Interviewer: The target is a DUF4174 domain-containing protein from Sphingomonadaceae.

Target sequence: MRPTTTPQTIAALLLTACAFATTAQATPQTIATMRDHRRIILIAAPQANDTQAAAQTAILSHWKKQADERDISVITITGLTVTGAADKAEALRHRYQLKPDSFQVLLIGKDGHVAIRSAHPITAENLQSAIDAMPMRQAGLS

Starting minibinder: NSDEDEEEAFALALAVIAGDEDDPEFMLSLLKAFSQSKNEDIKDAAKALLKAYEGGLRSKKDWINVFKELKKKHPERASLYDKLIKALQ

Backbone model:
């Protein structure tokens, strides 16, 4: 049975919970606090209806179990809006040298290094291959 | 080429999501994003799928048939429709 929650639906629920209800445990974390605990897929697009971002989101939604097993956090920047992290859009774009007018997607390891930087959606196969080649993954540390 | 990149993104998205009826809100959001494309061929193909999806034609086979009918009506766009049909097979 597939999960029925989309990345957009999940992001909307998290933002609503942080803004209006305290039943959620916390505001989203910064990327800095994810270091050594989470791998990050950072999706950057100029606007919410970006077609490349939509394709990347579709890939990740159908790969959710495998992403969860690999400790992946998905962070999306569209315009000035950030979902999945507490960081501000301008700070993330500066830190990762992200173009404001085009799509980019990054895979960031638990060690903070950018393992993939792509102007096109990354397939689930390529994500899996890149992550499973990482030293922590091969050593069984996850 | 931005147009070719968007065609590949559309084909990839359809290959992943075709036949998934578990999340209609996500499906509609995805098809709406492509239906606002500046590429007229992609925009029109996505609008046709959106109409079909809202009308209950939601299977992989249904979508292949949408593109086969579009190809008959607009043979000048056959390259895109063949790519999308291939992605759905």
């Amino acid at each position: 049975m597939r999960p029925t929650t989309t990345p957009q639906t999940i992001a909307a629920l998290l933002l609503t919970a942080c803004a209006f209800a305290t039943t959620a445990q916390a505001t989203p974390q910064t990327i800095a606090t994810m270091r050594d605990h989470r791998r990050i897929i950072l999706i950057a697009a100029p606007q919410a209806n970006d077609t490349q971002a939509a394709a990347q989101t579709a890939i990740l939604s159908h790969w959710k179990k495998q992403a969860d097993e690999r400790d992946i956090s998905v962070i999306t920047i569209t315009g000035l809006t950030v979902t999945g992290a507490a960081d501000k859009a301008e700070a993330l774009r500066h830190r990762y040298q992200l173009k404001p007018d085009s799509f980019q997607v990054l895979l960031i390891g638990k060690d903070g290094h950018v393992a993939i930087r792509s102007a096109h959606p990354i397939t689930a196969e390529n994500l899996q291959s890149a992550i499973d080649a990482m030293p922590m993954r091969q050593a069984g540390l996850s | 080429n931005s147009d070719e990149d968007e065609e590949e993104a559309f084909a990839l998205a359809l290959a992943v999501i075709a036949g998934d009826e578990d999340d209609p809100e996500f499906m509609l959001s995805l098809l709406k994003a492509f239906s606002q494309s500046k590429n007229e061929d992609i925009k029109d193909a996505a609008k046709a799928l959106l109409k079909a999806y809202e009308g209950g034609l939601r299977s992989k086979k249904d979508w292949i048939n949408v593109f086969k009918e579009l190809k008959k009506k607009h043979p000048e766009r056959a390259s895109l429709y063949d790519k999308l049909i291939k992605a759905l097979q």

Designer: All the structures and outcomes here are computed predictions, not laboratory measurements.

Interviewer: The first mutant of the binder has glutamate in place of Asp5, glutamate in place of Asp23 and glutamine in place of Phe34. How does it fare?

Designer: It is predicted to bind far more weakly than the starting design, with no reliable placement on the target. Originally, Asp5 rests against the target's His120 and Phe34 against its Thr51, while Asp23 has no stable contact. Losing the hydrophobic ring may hurt, but three simultaneous mutations leave the cause open.

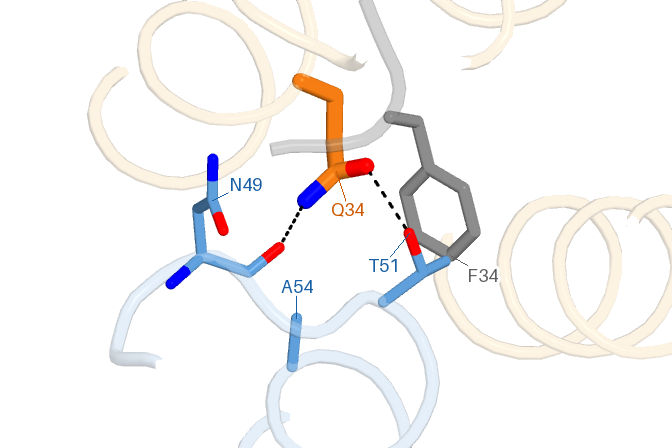
Glutamine in place of Phe34 near the target's Asn49, Thr51 and Ala54, with the old side chain gray, the new one orange and target residues blue. Throughout, dashed lines are the polar contacts of just the one model drawn; the text counts only contacts that most of the models share.

Interviewer: What about threonine in place of Asp22 and serine in place of Asp23, again with glutamine in place of Phe34?

Designer: Predicted affinity is lower, and the binding position is again uncertain. Neither loop aspartate holds a lasting contact beforehand, so suspicion falls on the shared loss of Phe34, in the second helix, though that mutation is never tested alone.

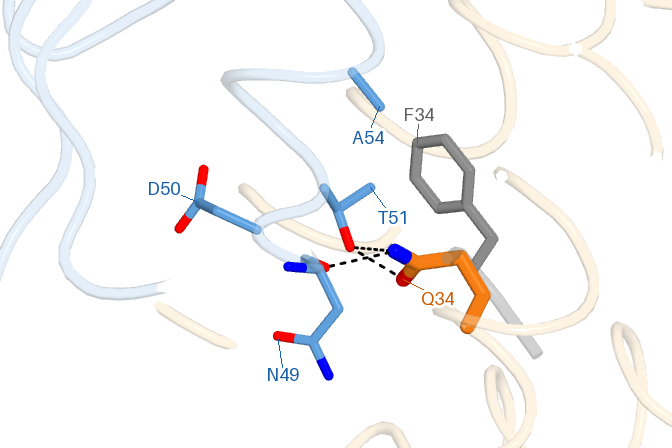
Glutamine in place of Phe34, beside the target's Asn49, Asp50, Thr51 and Ala54.

Interviewer: And alanine in place of Ile17?

Designer: That makes a much poorer predicted binder, with no dependable docking. Ile17, in the first helix, lies against the target's Ala58 and His62. A lone methyl group probably cannot fill that space.

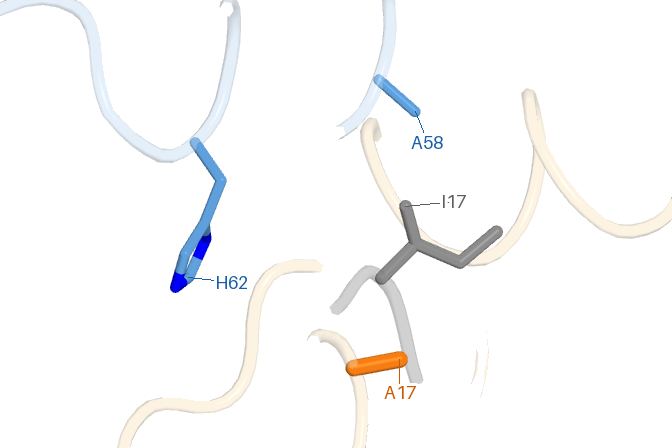
Alanine in place of Ile17, with the target's Ala58 and His62.

Interviewer: How about tyrosine in place of Ala33?

Designer: Predicted affinity drops steeply, and no convincing complex emerges. Ala33, in the second helix, only grazes the target's Asn49, Thr51 and Ala54. That gap may be too narrow for an aromatic ring.

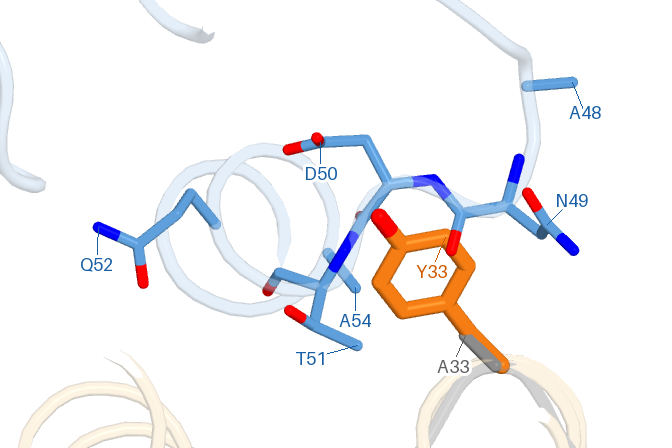
Tyrosine in place of Ala33, overlaid on the earlier pose near the target's Asn49, Thr51 and Ala54.

Interviewer: What does tyrosine in place of Leu12 do?

Designer: The mutant is predicted to bind much more weakly and finds no clear position. Leu12, in the first helix, makes a hydrophobic contact with the target's Ile59, which a rigid ring with a polar tip may fit badly. The starting design remains the running best.

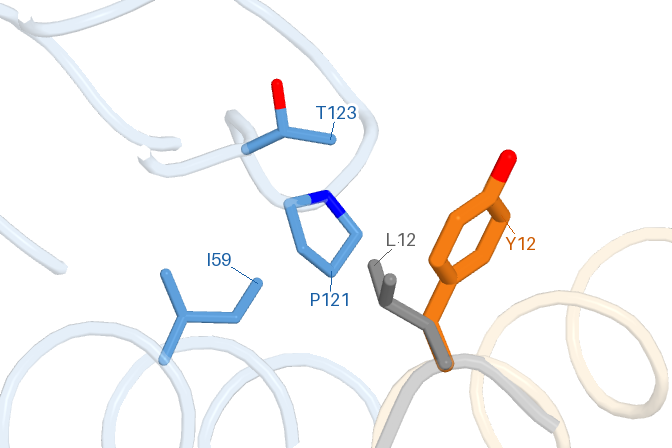
Tyrosine in place of Leu12, overlaid on the earlier pose with the target's Ile59, Pro121 and Thr123.

Interviewer: Next comes isoleucine in place of Glu7 with glutamate in place of Val16.

Designer: This pair is predicted to bind far more tightly and becomes the running best. Val16 touches the target's Ile59 and His62. Glu16 keeps Ile59, reaches Thr123 and hydrogen-bonds to His62 through its own backbone. The binder's Ala9 and Leu12 also gain the target's Pro121, and Leu30 gains its Ala55, while Phe26 leaves its Ala58.

Position 7 has no stable target contact before or after. Glutamate's longer reach is thus the more visible explanation, but isoleucine could help indirectly.

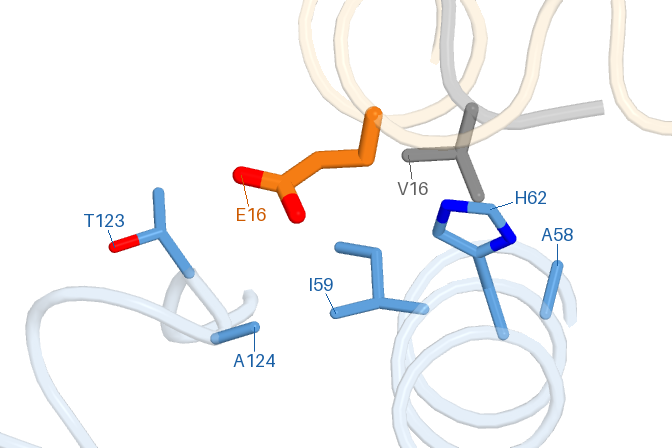
Glutamate in place of Val16, among the target's Ala58, Ile59, His62, Thr123 and Ala124.

Interviewer: On that new running best, what happens with tryptophan in place of Ala9?

Designer: Predicted affinity is far lower. Ala9 nestles against the target's Gln52 and Pro121. Tryptophan touches His120 and Pro121 instead, and the binder shifts. Its second helix picks up contacts, but Glu6 loses its hydrogen bond and packing with the target's Thr51, and Leu12 leaves Pro121. The large ring seems to wedge the first helix out of position.

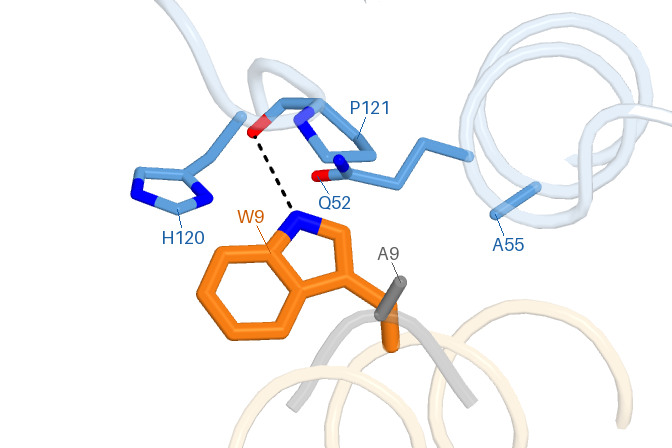
Tryptophan in place of Ala9, with the target's Gln52, Ala55, His120 and Pro121.

Interviewer: And isoleucine in place of Ala9, together with aspartate in place of Glu16?

Designer: It is a far poorer predicted binder, without a trustworthy placement. Branched isoleucine may crowd the target's Gln52 and Pro121, while aspartate, one carbon shorter than glutamate, may fall short of its Ile59 and Thr123. Either could be responsible.

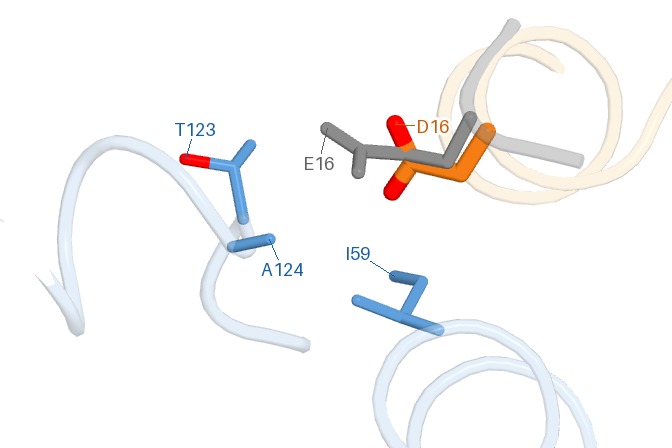
Aspartate in place of Glu16, overlaid on the earlier pose with the target's Ile59, Thr123 and Ala124.

Interviewer: What about arginine in place of Asn1?

Designer: Predicted affinity is essentially unchanged, so the running best stays. Asn1 touches the target's Gln52, whereas arginine settles on nothing, and Ala9 loses its Gln52 contact too. The tip of the chain apparently contributes little.

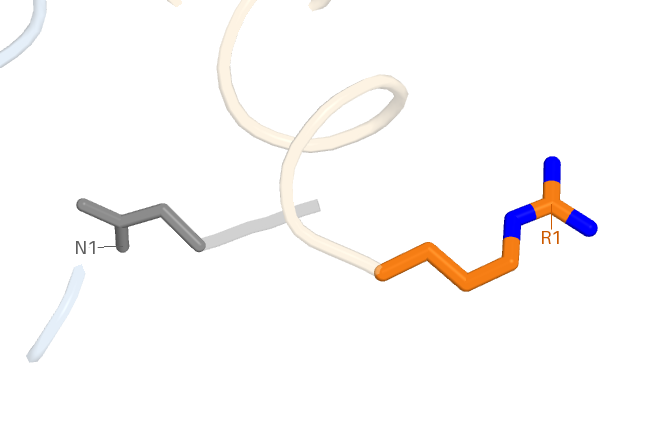
Arginine in place of Asn1, with the old binder overlaid on the new pose and no target residue close enough to draw.

Interviewer: And aspartate in place of Glu6?

Designer: The mutant is predicted to bind about as tightly and is not carried forward. Aspartate still leans on the target's Thr51, but its hydrogen bond moves from Thr51 to Gln52, which the backbone of the binder's Asp5 now bonds to as well. Either acid seems able to find a partner on this polar patch.

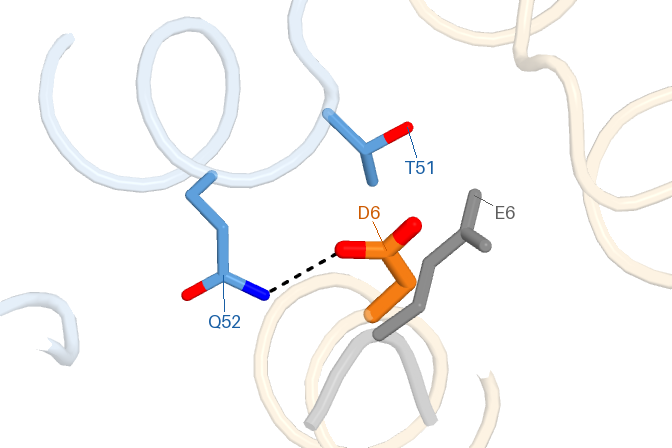
Aspartate in place of Glu6, with the target's Thr51 and Gln52.

Interviewer: How does glycine in place of Ala18 fare?

Designer: Predicted affinity is higher, making this the running best. Neither residue has a stable target contact from this loop just past the first helix. Yet Glu16 gains a hydrogen bond to the backbone of the target's Ala124, while Ile17 and Asp20 let go of its His62, costing Asp20 a hydrogen bond. Glycine's flexibility may let the end of the helix settle differently.

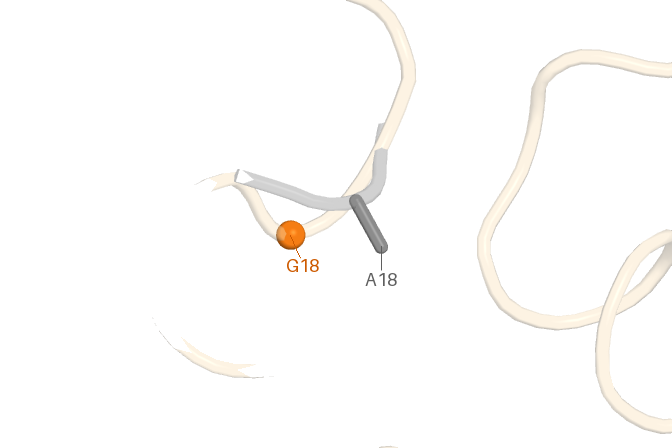
Glycine in place of Ala18, with the old binder overlaid on the new pose and no target residue within drawing range.

Interviewer: Now take histidine in place of Asp5, tryptophan in place of Ala9 and isoleucine in place of Leu30.

Designer: That combination is predicted to bind far more weakly. His5 loses the contact with the target's His120, which Trp9 now touches along with Gln52 and Pro121. Leu30 covers the target's Ala54, Ala55 and Ala58, but isoleucine keeps only Ala54. The binder shifts, and Glu16, despite new packing, loses its bond to Ala124. Tryptophan's earlier result makes it a likely contributor.

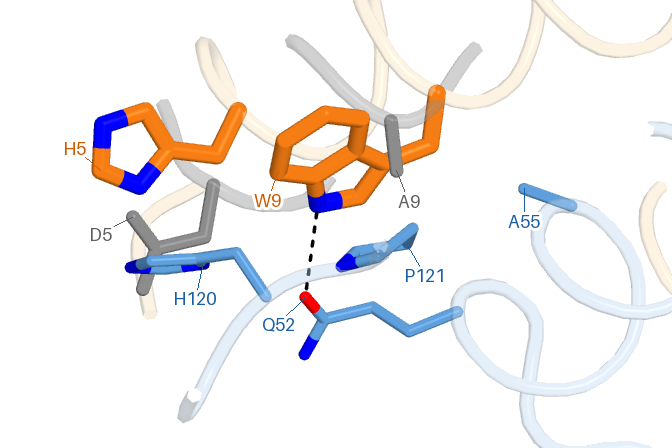
Tryptophan in place of Ala9 and histidine in place of Asp5, with the target's Gln52, Ala55, His120 and Pro121.

Interviewer: What of glutamine in place of Asp5, lysine in place of Ala13 and phenylalanine in place of Glu16?

Designer: Predicted affinity falls sharply, and the docking becomes unreliable. Lysine puts a long, charged side chain where Ala13 meets the target's Ala55. Phenylalanine cannot make a side-chain hydrogen bond to its Ala124, and glutamine removes the charge beside its His120. Their separate costs are unknown.

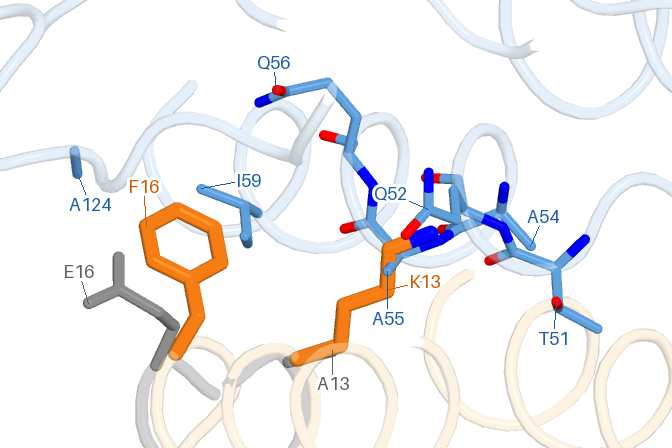
Phenylalanine in place of Glu16 and lysine in place of Ala13, overlaid on the earlier pose near the target's Ala55, Ile59 and Ala124.

Interviewer: And aspartate in place of Glu6, paired with leucine in place of Ala9?

Designer: The result is a much poorer predicted binder. Asp6 preserves the hydrogen bond to the target's Thr51, and Leu9 adds Thr51 and Ala55 to alanine's contacts. But the binder moves, separating its Asp5, Leu12 and Glu16 from the target's His120, Thr123 and Ala124, respectively. Since aspartate alone is neutral on an earlier design, leucine is the likelier cause.

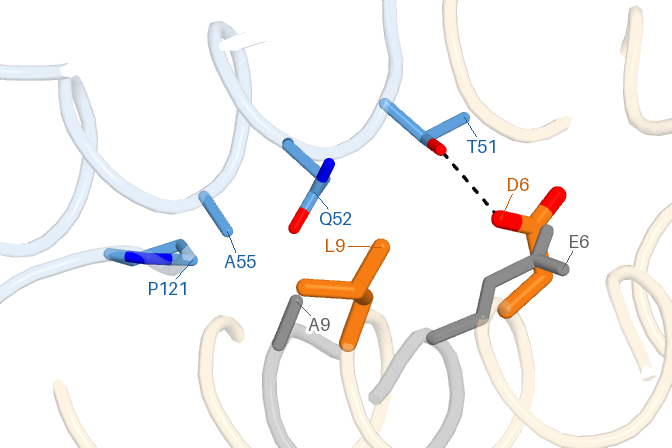
Leucine in place of Ala9 and aspartate in place of Glu6, with the target's Thr51, Gln52, Ala55 and Pro121.

Interviewer: What does leucine in place of Ala9 do by itself?

Designer: It too is predicted to bind far more weakly, this time with no credible placement. Leucine alone is enough, supporting the inference that the space against the target's Gln52 and Pro121 suits only a small side chain.

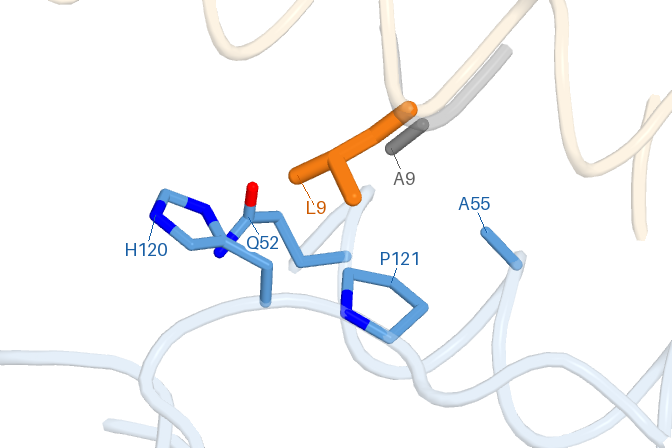
Leucine in place of Ala9, overlaid on the earlier pose with the target's Gln52, Ala55, His120 and Pro121.

Interviewer: How about tyrosine in place of Glu6?

Designer: Predicted affinity is much lower, and the complex is poorly defined. Glu6 hydrogen-bonds to the target's Thr51 and lies against it. Aspartate can stand in, but a bulky, uncharged ring probably cannot match that geometry.

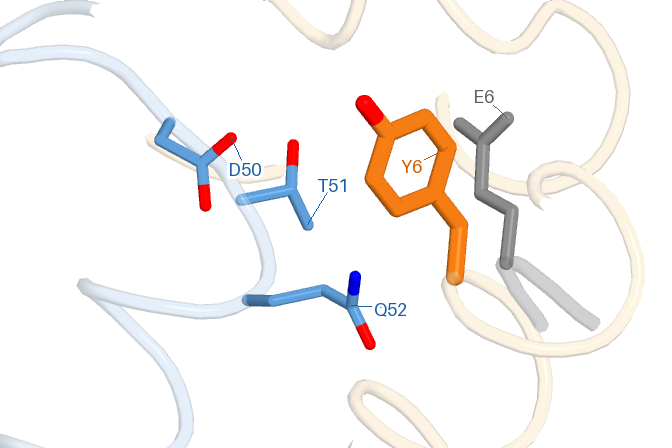
Tyrosine in place of Glu6, near the target's Asp50, Thr51 and Gln52.

Interviewer: And methionine in place of Leu12, alanine in place of Phe26 and glutamate in place of Asp41?

Designer: This mutant is predicted to bind more tightly and becomes the running best. Met12 retains leucine's contacts with the target's Ile59, Pro121 and Thr123, perhaps flexing where tyrosine cannot. Phe26 touches the target's Leu15 and Ser61, whereas Ala26 meets His62. Position 41, in the third helix, has no stable target contact either way.

The binder shifts: Ala13 gains the target's Ile59, Ile17 regains His62, and Asp23 hydrogen-bonds to that histidine. Meanwhile, Leu30 leaves the target's Ala54, and Gln36 loses its hydrogen bond to Asn49. Removing the ring may permit this movement, but no single mutation can take the credit.

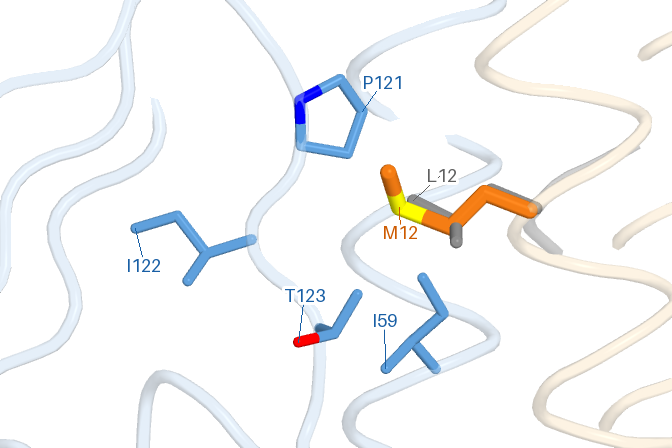
Methionine in place of Leu12, with the target's Ile59, Pro121, Ile122 and Thr123.

Interviewer: Which design is best overall?

Designer: That one, with a confidently modelled interface and far higher predicted affinity than the start. It carries Ile7, Met12, Glu16, Gly18, Ala26 and Glu41.

Final sequence: NSDEDEIEAFAMALAEIGGDEDDPEAMLSLLKAFSQSKNEEIKDAAKALLKAYEGGLRSKKDWINVFKELKKKHPERASLYDKLIKALQ

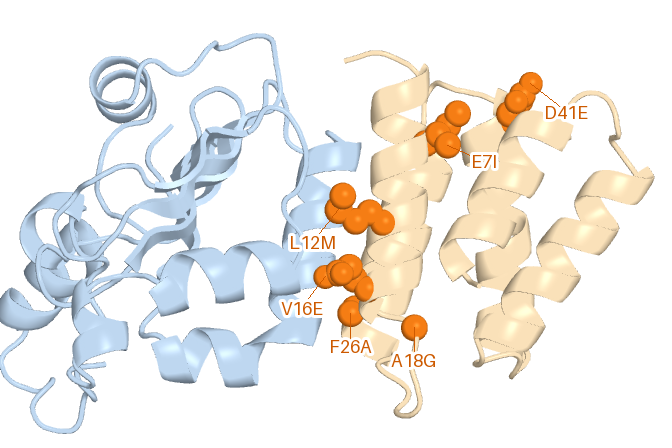
The whole final complex, with the target pale blue, the binder pale orange and side chains that differ from the start as orange spheres.

Interviewer: So what does this target want from a binder?

Designer: The predictions favor a first helix fitted closely against the target's helix from Thr51 to His62 and its stretch from His120 to Ala124. On the binder, that means an acid at position 6 beside the target's Thr51, and alanine at 9 and probably 13. They favor leucine or methionine at 12 over the target's Ile59 and Pro121, isoleucine at 17 against its Ala58 and His62, and glutamate at 16 reaching its Thr123 and Ala124. Glycine suits the loop at 18.

With less direct evidence, they support keeping the binder's Asp5 by the target's His120, Asp23 and Ala26 by its His62, and Leu30 and Phe34 against its helix. They argue against enlarging the binder's Ala9, trimming Ile17 to alanine, or putting tyrosine at 6, 12 or 33. Extra contacts from a bigger side chain appear to be a poor trade when they displace the rest of the helix.